The target is a bacterial four helix bundle protein.

Target sequence: MLEKTMTPFQNRLKKLMHQFVKYTYKVSKQFPKEELYSSVSQARRAALSVVLNYVEGYCRRRFKVKLNFYEIAYGSLGETRYLYYFALDEGWITKEGYTEAVKLADEIGAMLWSEIESVEDKADREK

Starting nanobody, numbered sequentially along the chain: QVQLVESGGGLVQAGGSLRLSCAASGRTDGINAMGWFRQAPGKERDIVAAIFWHGDRTYYADSVKGRFTISRDNAKNTVYLQMNSLKPEDTAVYYCNAMLGGGGFLRRFSSWGQGTQVTVSS

Structure prediction before any mutation:
């Protein structure tokens, strides 16, 4: 789609988000069967929302619009992070599984923070 | 509100080391992450390293992994960036910033300070 024009940093960020989605789909299989249409669905939607909102923001031309989508992506990352904590607290996943998820989320969060600050600088310069 | 002051920059030869400090004052109990960014002339500010209060997790940009270390001292409300094996391409103004708030609504601190200049000569 737009990978030809992405910087190496942006491409790596998108790949990490993709990895996070795949990990969430894998790990949510460990949730109780009765949670298929509740916690499993919510976790998968939240994780997918991270990369989908990032891609939406990347595709938009106006910096203020980009920023809005990137901040939604950041919020979705936080939502997914909470769902992993909840799954750990319920005993649905192991501490090791939780720790791996948070490690990915922190790396994604740091890179998305950098993108948000860069876009905000550009938006401020354009009014 | 939070005030962030960068210090520790200077001129150093390639291969040398510097330690940057970011002193936080004011309402610091709302900080959930702090990060170092750098901006070379004509470039955007890019993240260099970050440290997250929960889990004591760190992030490093690929260009600095193995050479830079971020750490914090809660007693002094200070975050450090130890920069070893410096290269000319590390030349930039270095800024710190913070994320405030909780949950999924981390808010960046809205203004940047003056930064601290790091110049690495070959």
């Amino acid at each position: 789609m737009l990978e030809k024009t992405m910087t190496p940093f942006q491409n790596r960020l998108k790949k990490l988000m993709h990895q996070f989605v795949k990990y969430t789909y894998k790990v949510s299989k460990q949730f109780p069967k009765e949670e298929l249409y509740s916690s499993v669905s919510q976790a998968r939607r939240a994780a997918l929302s991270v990369v989908l909102n990032y891609v939406e923001g990347y595709c938009r031309r106006r910096f203020k619009v980009k920023l809005n989508f990137y901040e939604i992506a950041y919020g979705s990352l936080g939502e997914t992070r909470y769902l992993y904590y909840f799954a750990l607290d319920e005993g649905w996943i192991t501490k090791e599984g939780y720790t791996e998820a948070v490690k990915l989320a922190d790396e994604i969060g740091a890179m998305l923070w950098s993108e948000i600050e860069s876009v905000e600088d550009k938006a401020d310069r354009e009014k | 509100q939070v005030q962030l002051v960068e210090s520790g920059g200077g001129l150093v030869q390639a291969g040398g080391s510097l330690r940057l400090s970011c002193a936080a004052s004011g309402r610091t109990d709302g900080i959930n992450a702090m990060g170092w960014f750098r901006q070379a002339p004509g470039k955007e500010r890019d993240i260099v390293a970050a440290i997250f209060w929960h889990g004591d997790r760190t992030y490093y940009a690929d260009s600095v992994k193995g050479r830079f270390t971020i750490s914090r001292d809660n007693a002094k409300n200070t975050v450090y960036l130890q920069m070893n094996s410096l290269k000319p391409e590390d030349t930039a103004v270095y800024y710190c910033n913070a994320m405030l708030g909780g949950g999924g609504f981390l808010r960046r601190f809205s203004s940047w300070g003056q930064g601290t200049q790091v110049t690495v000569s070959s």

All structures and outcomes here are model predictions, and experiments might show something different.

The first mutant combines three binder edits: A33I, F52W and M99L. A33, in CDR1, has no stable target contact. F52, in CDR2, rests against target D106 and A110, and M99, in CDR3, against target Y74 and W113. What happens to binding?

Prediction: It likely drops sharply. The model cannot place this mutant reliably, so there are no new contacts to read and no single edit to blame. The starting sequence remains the working design.

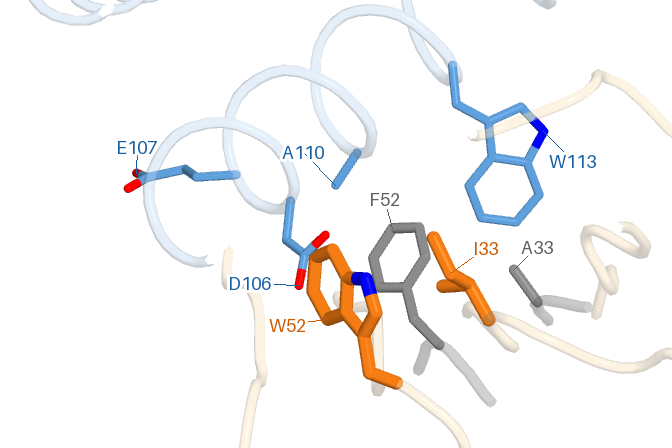
F52W and A33I near target D106, A110 and W113, with old side chains gray, new ones orange and target residues blue. Each close-up shows one of several predicted models, with close polar atoms joined by dashes; the text goes by what most predictions agree on, which may be fewer bonds.

Binder G35, in CDR1, grazes target W113. Binder R57, in CDR2, lies against target V102, K103 and D106 and forms a salt bridge with D106, but sits near the like-charged target R81. Do G35Q and R57A together make the association less stable?

Prediction: Yes, it is expected to become much less stable, and no dependable pose emerges. Glutamine may crowd W113, and alanine cannot bond to D106 through its side chain. Either could matter.

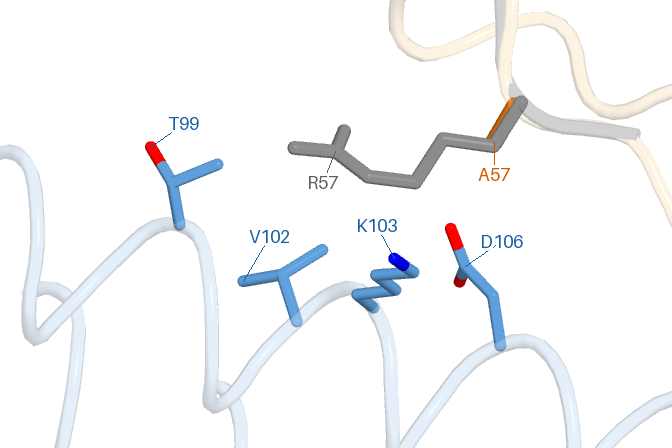
R57A beside target V102, K103 and D106.

Does binding survive F52W, R57N and M99L intact? These edits replace the binder's ring on target D106 and A110, its salt bridge to D106, and its methionine on target Y74 and W113.

Prediction: Yes, and modelled binding improves, making this the working design. W52 keeps both contacts, N57 hydrogen-bonds to D106, and L99 rests on W113 alone. Asparagine may help by engaging D106 without bringing positive charge near target R81, though the three edits cannot be separated. The first mutant also had F52W and M99L, so its trouble probably came from A33I or from retaining R57.

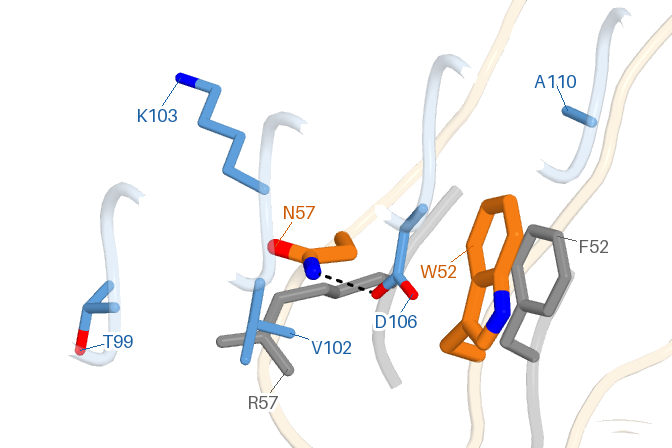
R57N and F52W with target K103, D106 and A110.

Binder A33 and G102, the latter in CDR3, have no lasting contacts, while nearby G104 brushes target G78, R81 and Y82. What would you expect A33I, G102S and G104E to do to the strength of binding?

Prediction: Probably weaken it. I33 just reaches target W113, S102 finds no partner, and E104 settles against G78 and Y82. Meanwhile, binder framework residue E44 loses its contact with target S118 and its salt bridge to target R125. Replacing two glycines may restrict the loop, but A33I is also a suspect.

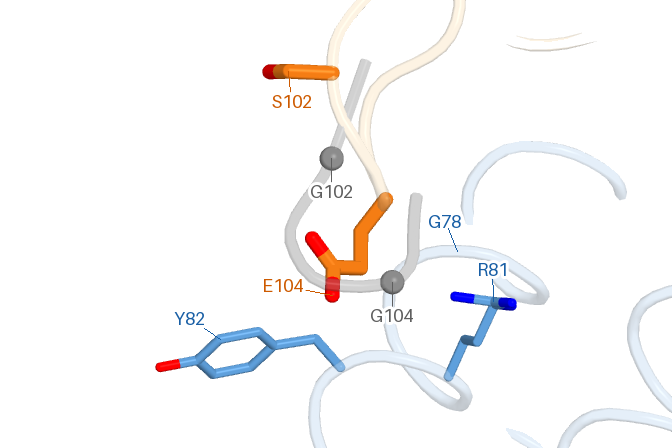
G104E and G102S near target G78, R81 and Y82.

The next mutant carries only A33I, enlarging a binder alanine that has no regular contact with the target. Would you keep it or drop it?

Prediction: Drop it; predicted binding suffers badly. I33 presses against target W113 and the pose shifts. Binder E44 gains a salt bridge to target K122 but loses its packing on S118 and K122 and its bridge to R125. The branched side chain may take more room than this spot offers. Why the loss is smaller alongside G102S and G104E is unclear.

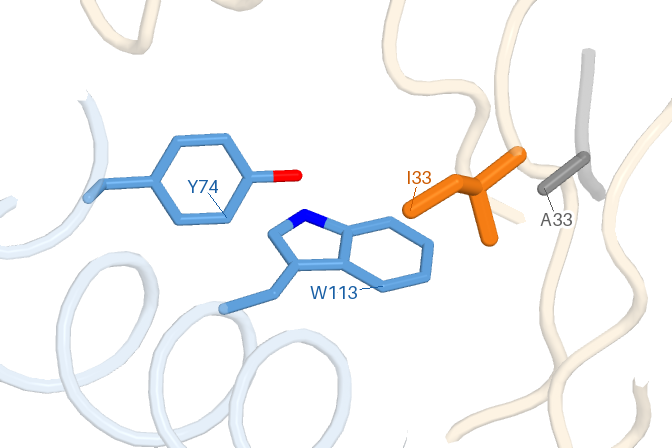
A33I with target Y74 and W113.

Binder Y59, in CDR2, covers target E107, A110 and M111. Binder L99 rests on target W113, and G104 skims target G78, R81 and Y82. What happens to binding with Y59L, L99H and G104L?

Prediction: It likely falls a long way, and the model finds no trustworthy pose. Leucine may cover less of the helix than the tyrosine ring, and histidine is a more polar partner for W113, but neither edit is tested alone.

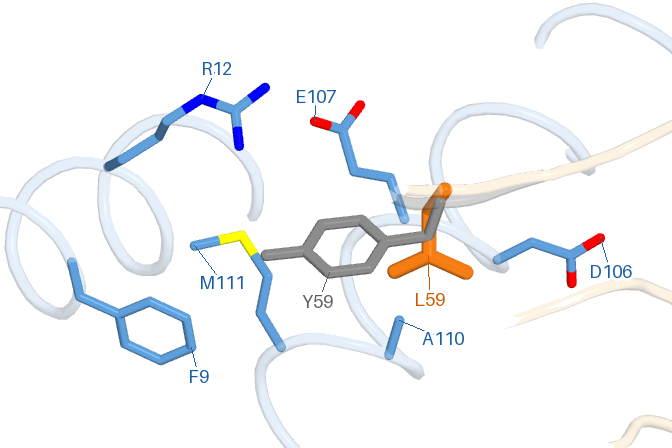
Y59L near target E107, A110 and M111.

Binder N57 hydrogen-bonds to target D106. In CDR3, A98 lightly touches target W113 and L99 sits against it. Does the combination of N57V, A98P and L99V destabilize the association?

Prediction: Yes, the modelled association is far less stable, with no reliable placement. Valine cannot supply the side-chain hydrogen bond at 57, and proline could distort the base of CDR3. Both explanations are only plausible.

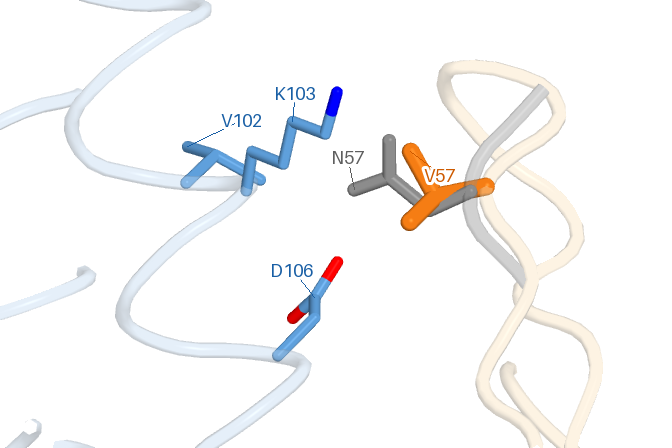
N57V beside target V102, K103 and D106.

Two binder CDR3 residues make only glancing contacts, G103 with target Y82 and L106 with target Y74. Does binding come through G103A and L106G intact?

Prediction: Yes, and it is predicted to improve, so both edits enter the working design. A103 brushes target Y74 and G78, and G106 still grazes Y74. Binder framework residue I47 gains contact with target F9, while E44 loses its contacts with target S118, K122 and R125. Moving a glycine along the loop may let it settle more comfortably. The E44 contacts appear dispensable, so their loss probably does not explain the earlier setbacks.

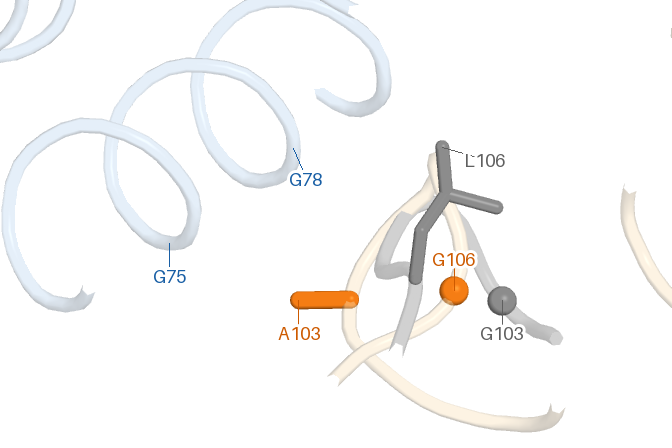
G103A and L106G with target G75 and G78, the old binder overlaid on the new pose.

In this working design, binder A33 lies against target W113. What would you expect A33I to do to binding now, if anything?

Prediction: Probably weaken it greatly. I33 also lies against W113, so the contacts alone do not explain the loss. With the same result in two backgrounds, a reasonable inference is that this spot suits a small side chain.

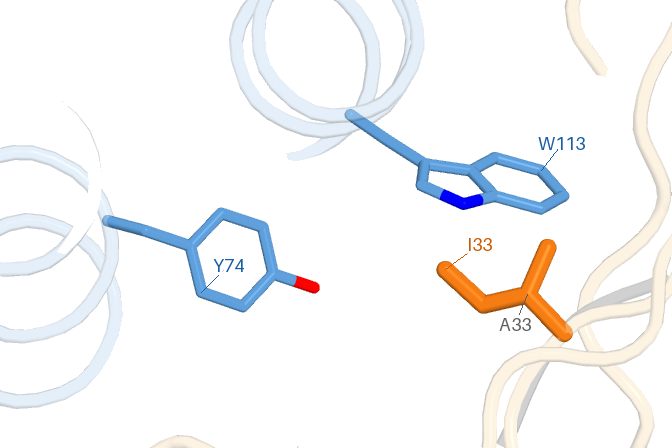
A33I next to target Y74 and W113.

L99G removes the binder side chain that leans on target W113 from CDR3. Would you keep this mutant or drop it?

Prediction: Drop it; computed binding is much weaker. G99 hardly reaches W113, and binder I47 loses target F9. The leucine probably provides useful nonpolar cover for the tryptophan, and glycine may also loosen the loop.

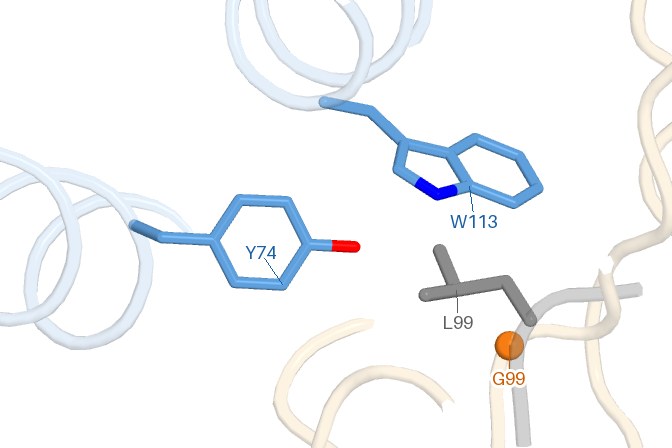
L99G with target Y74 and W113.

Binder L100, in CDR3, has no persistent contact with the target. What happens to binding in the L100Y mutant?

Prediction: It likely goes up, and L100Y joins the working design. Y100 has no persistent target contact either, but binder W52 gains a hydrogen bond to the backbone of target D106. The benefit seems indirect, perhaps through the way the tyrosine supports the binding loops.

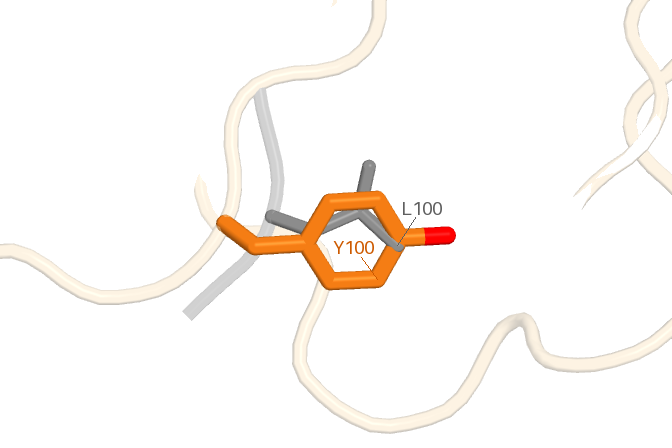
L100Y, with no target residue close enough to be drawn.

L99F puts an aromatic ring in place of the binder leucine resting on target W113. Does it make the association less stable?

Prediction: Yes, it is expected to be far less stable. F99 contacts both target Y74 and W113, and binder W52 gains contact with target A110. However, W52 loses its backbone hydrogen bond to D106, and binder R108 in CDR3 no longer lies against target E71 and Y74. The rigid ring may displace neighbors that matter more than its added contact.

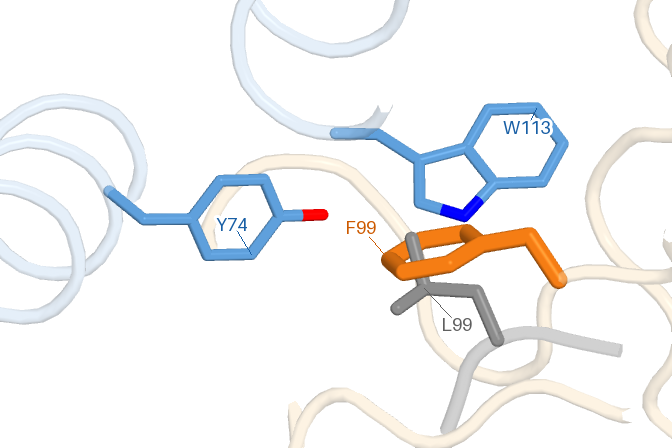
L99F with target Y74 and W113.

Binder L99 sits on target W113, while F105, also in CDR3, has no stable target partner. Does binding survive L99E and F105G intact?

Prediction: No, modelled binding weakens severely. E99 touches target Y74 and W113 and hydrogen-bonds to Y74, and G105 finds no partner. Binder W52 loses its hydrogen bond to target D106, R108 loses packing on target E71 and I116, and binder K65 approaches the like-charged target R12. Partly burying a charge among aromatic rings may cost more than one hydrogen bond repays, though F105G could also unsettle the loop.

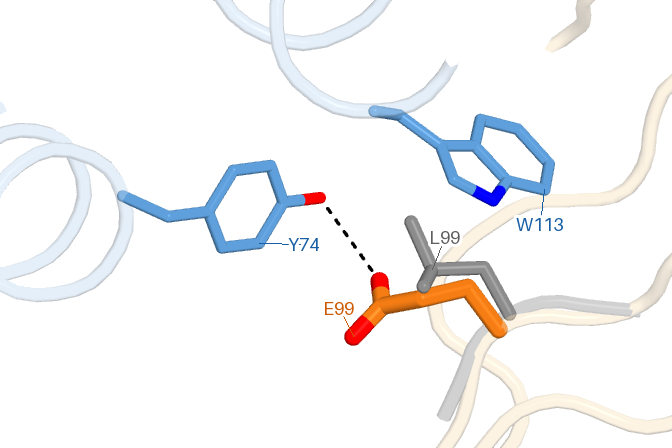
L99E with target Y74 and W113.

Binder A33 rests against target W113, and N57 both touches and hydrogen-bonds to target D106. How would you expect A33V and N57Y to affect the strength of binding?

Prediction: They probably weaken it greatly, and the pose is uncertain. Valine adds branched bulk at 33, as isoleucine does, and tyrosine may be too long to reproduce the asparagine's bond. Their separate effects are unknown.

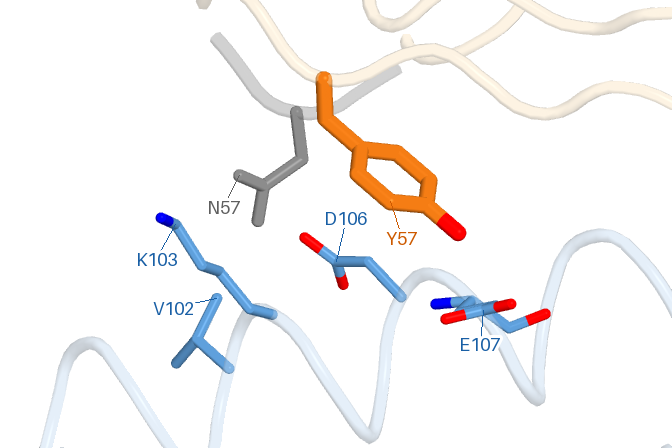
N57Y near target K103, D106 and E107.

Binder A50, in CDR2, also sits against target W113. Binder G104 skims target G75, G78 and E79, and S110, in CDR3, hydrogen-bonds to target E117. Would you keep or drop a mutant with A50L, G104L and S110K?

Prediction: Drop it; predicted binding is far poorer, with no convincing pose. Leucine could crowd W113 at 50 or restrict the loop at 104. Lysine complements the charge of E117, but may not fit where the short serine does.

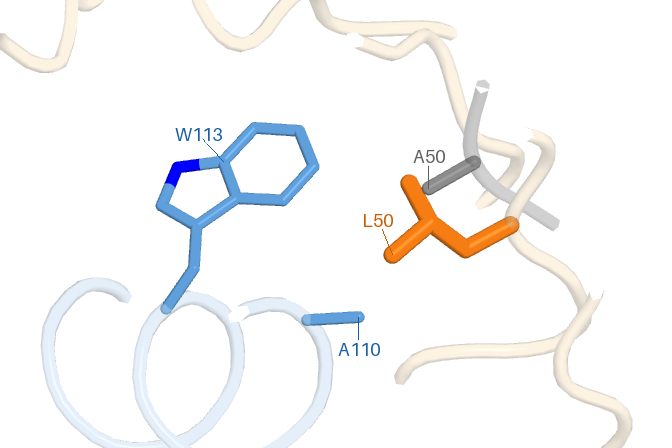
A50L beside target A110 and W113.

What happens to binding with L99V, G104Y and S110G? These edits alter the binder's leucine on target W113, its glycine near target G75, G78 and E79, and its serine bonded to target E117.

Prediction: It likely drops steeply. The pose shifts, with V99 still on W113, Y104 contacting target Y85 and making a backbone hydrogen bond with target R81, and G110 losing the bond to E117. Binder E44 regains target S118 and K122, and W52 regains target A110. However, A33 leaves W113, I47 leaves target F9, and W52 loses its hydrogen bond to target D106. The new contacts seem to come at the expense of the central fit.

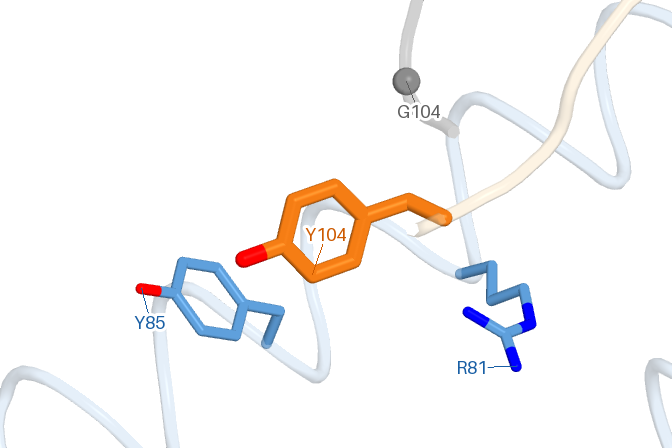
G104Y with target R81 and Y85, the old binder overlaid on the new pose.

The best design overall carries F52W, R57N, M99L, L100Y, G103A and L106G. Its modelled interface is confident, and it is predicted to bind far better than the starting nanobody.

Final sequence: QVQLVESGGGLVQAGGSLRLSCAASGRTDGINAMGWFRQAPGKERDIVAAIWWHGDNTYYADSVKGRFTISRDNAKNTVYLQMNSLKPEDTAVYYCNALYGGAGFGRRFSSWGQGTQVTVSS

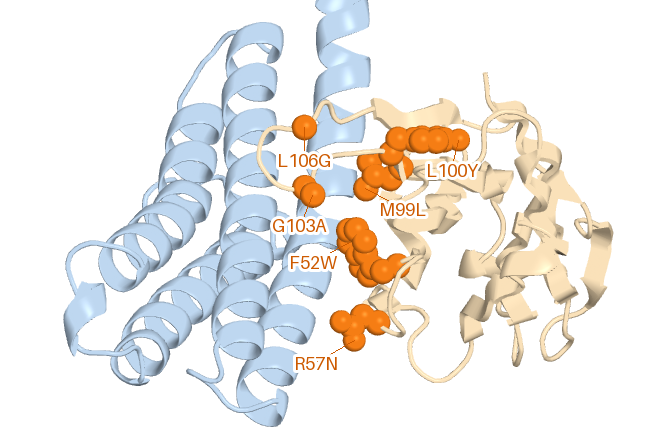
The final complex, with the target pale blue, the binder pale orange and the side chains that differ from the start as orange spheres.

The predictions favor a close fit around target W113, which binder A33, F37, A50, N97 and L99 surround. Position 33 does best small, and 99 with a medium, nonpolar side chain: isoleucine at 33 and glycine or phenylalanine at 99 each lower predicted binding sharply on their own.

Along the same target helix, the favored design offers D106 hydrogen bonds from W52 and a neutral N57, covers E107, A110 and M111 with the Y59 ring, and sets nonpolar I47 against F9, A110 and S114. Binder R108 forms salt bridges with target E71 and E120, and R45 with target D121, while S110 and W112 meet target E117. Most of these residues are not tested individually.

In CDR3, the predictions favor tyrosine at 100 and the pairing of alanine at 103 with glycine at 106. They argue for caution with bulk at 50 or 104 and charge at 99, though that evidence comes from combined edits. Above all, they discourage adding contacts at the cost of the fit around target W113 and D106.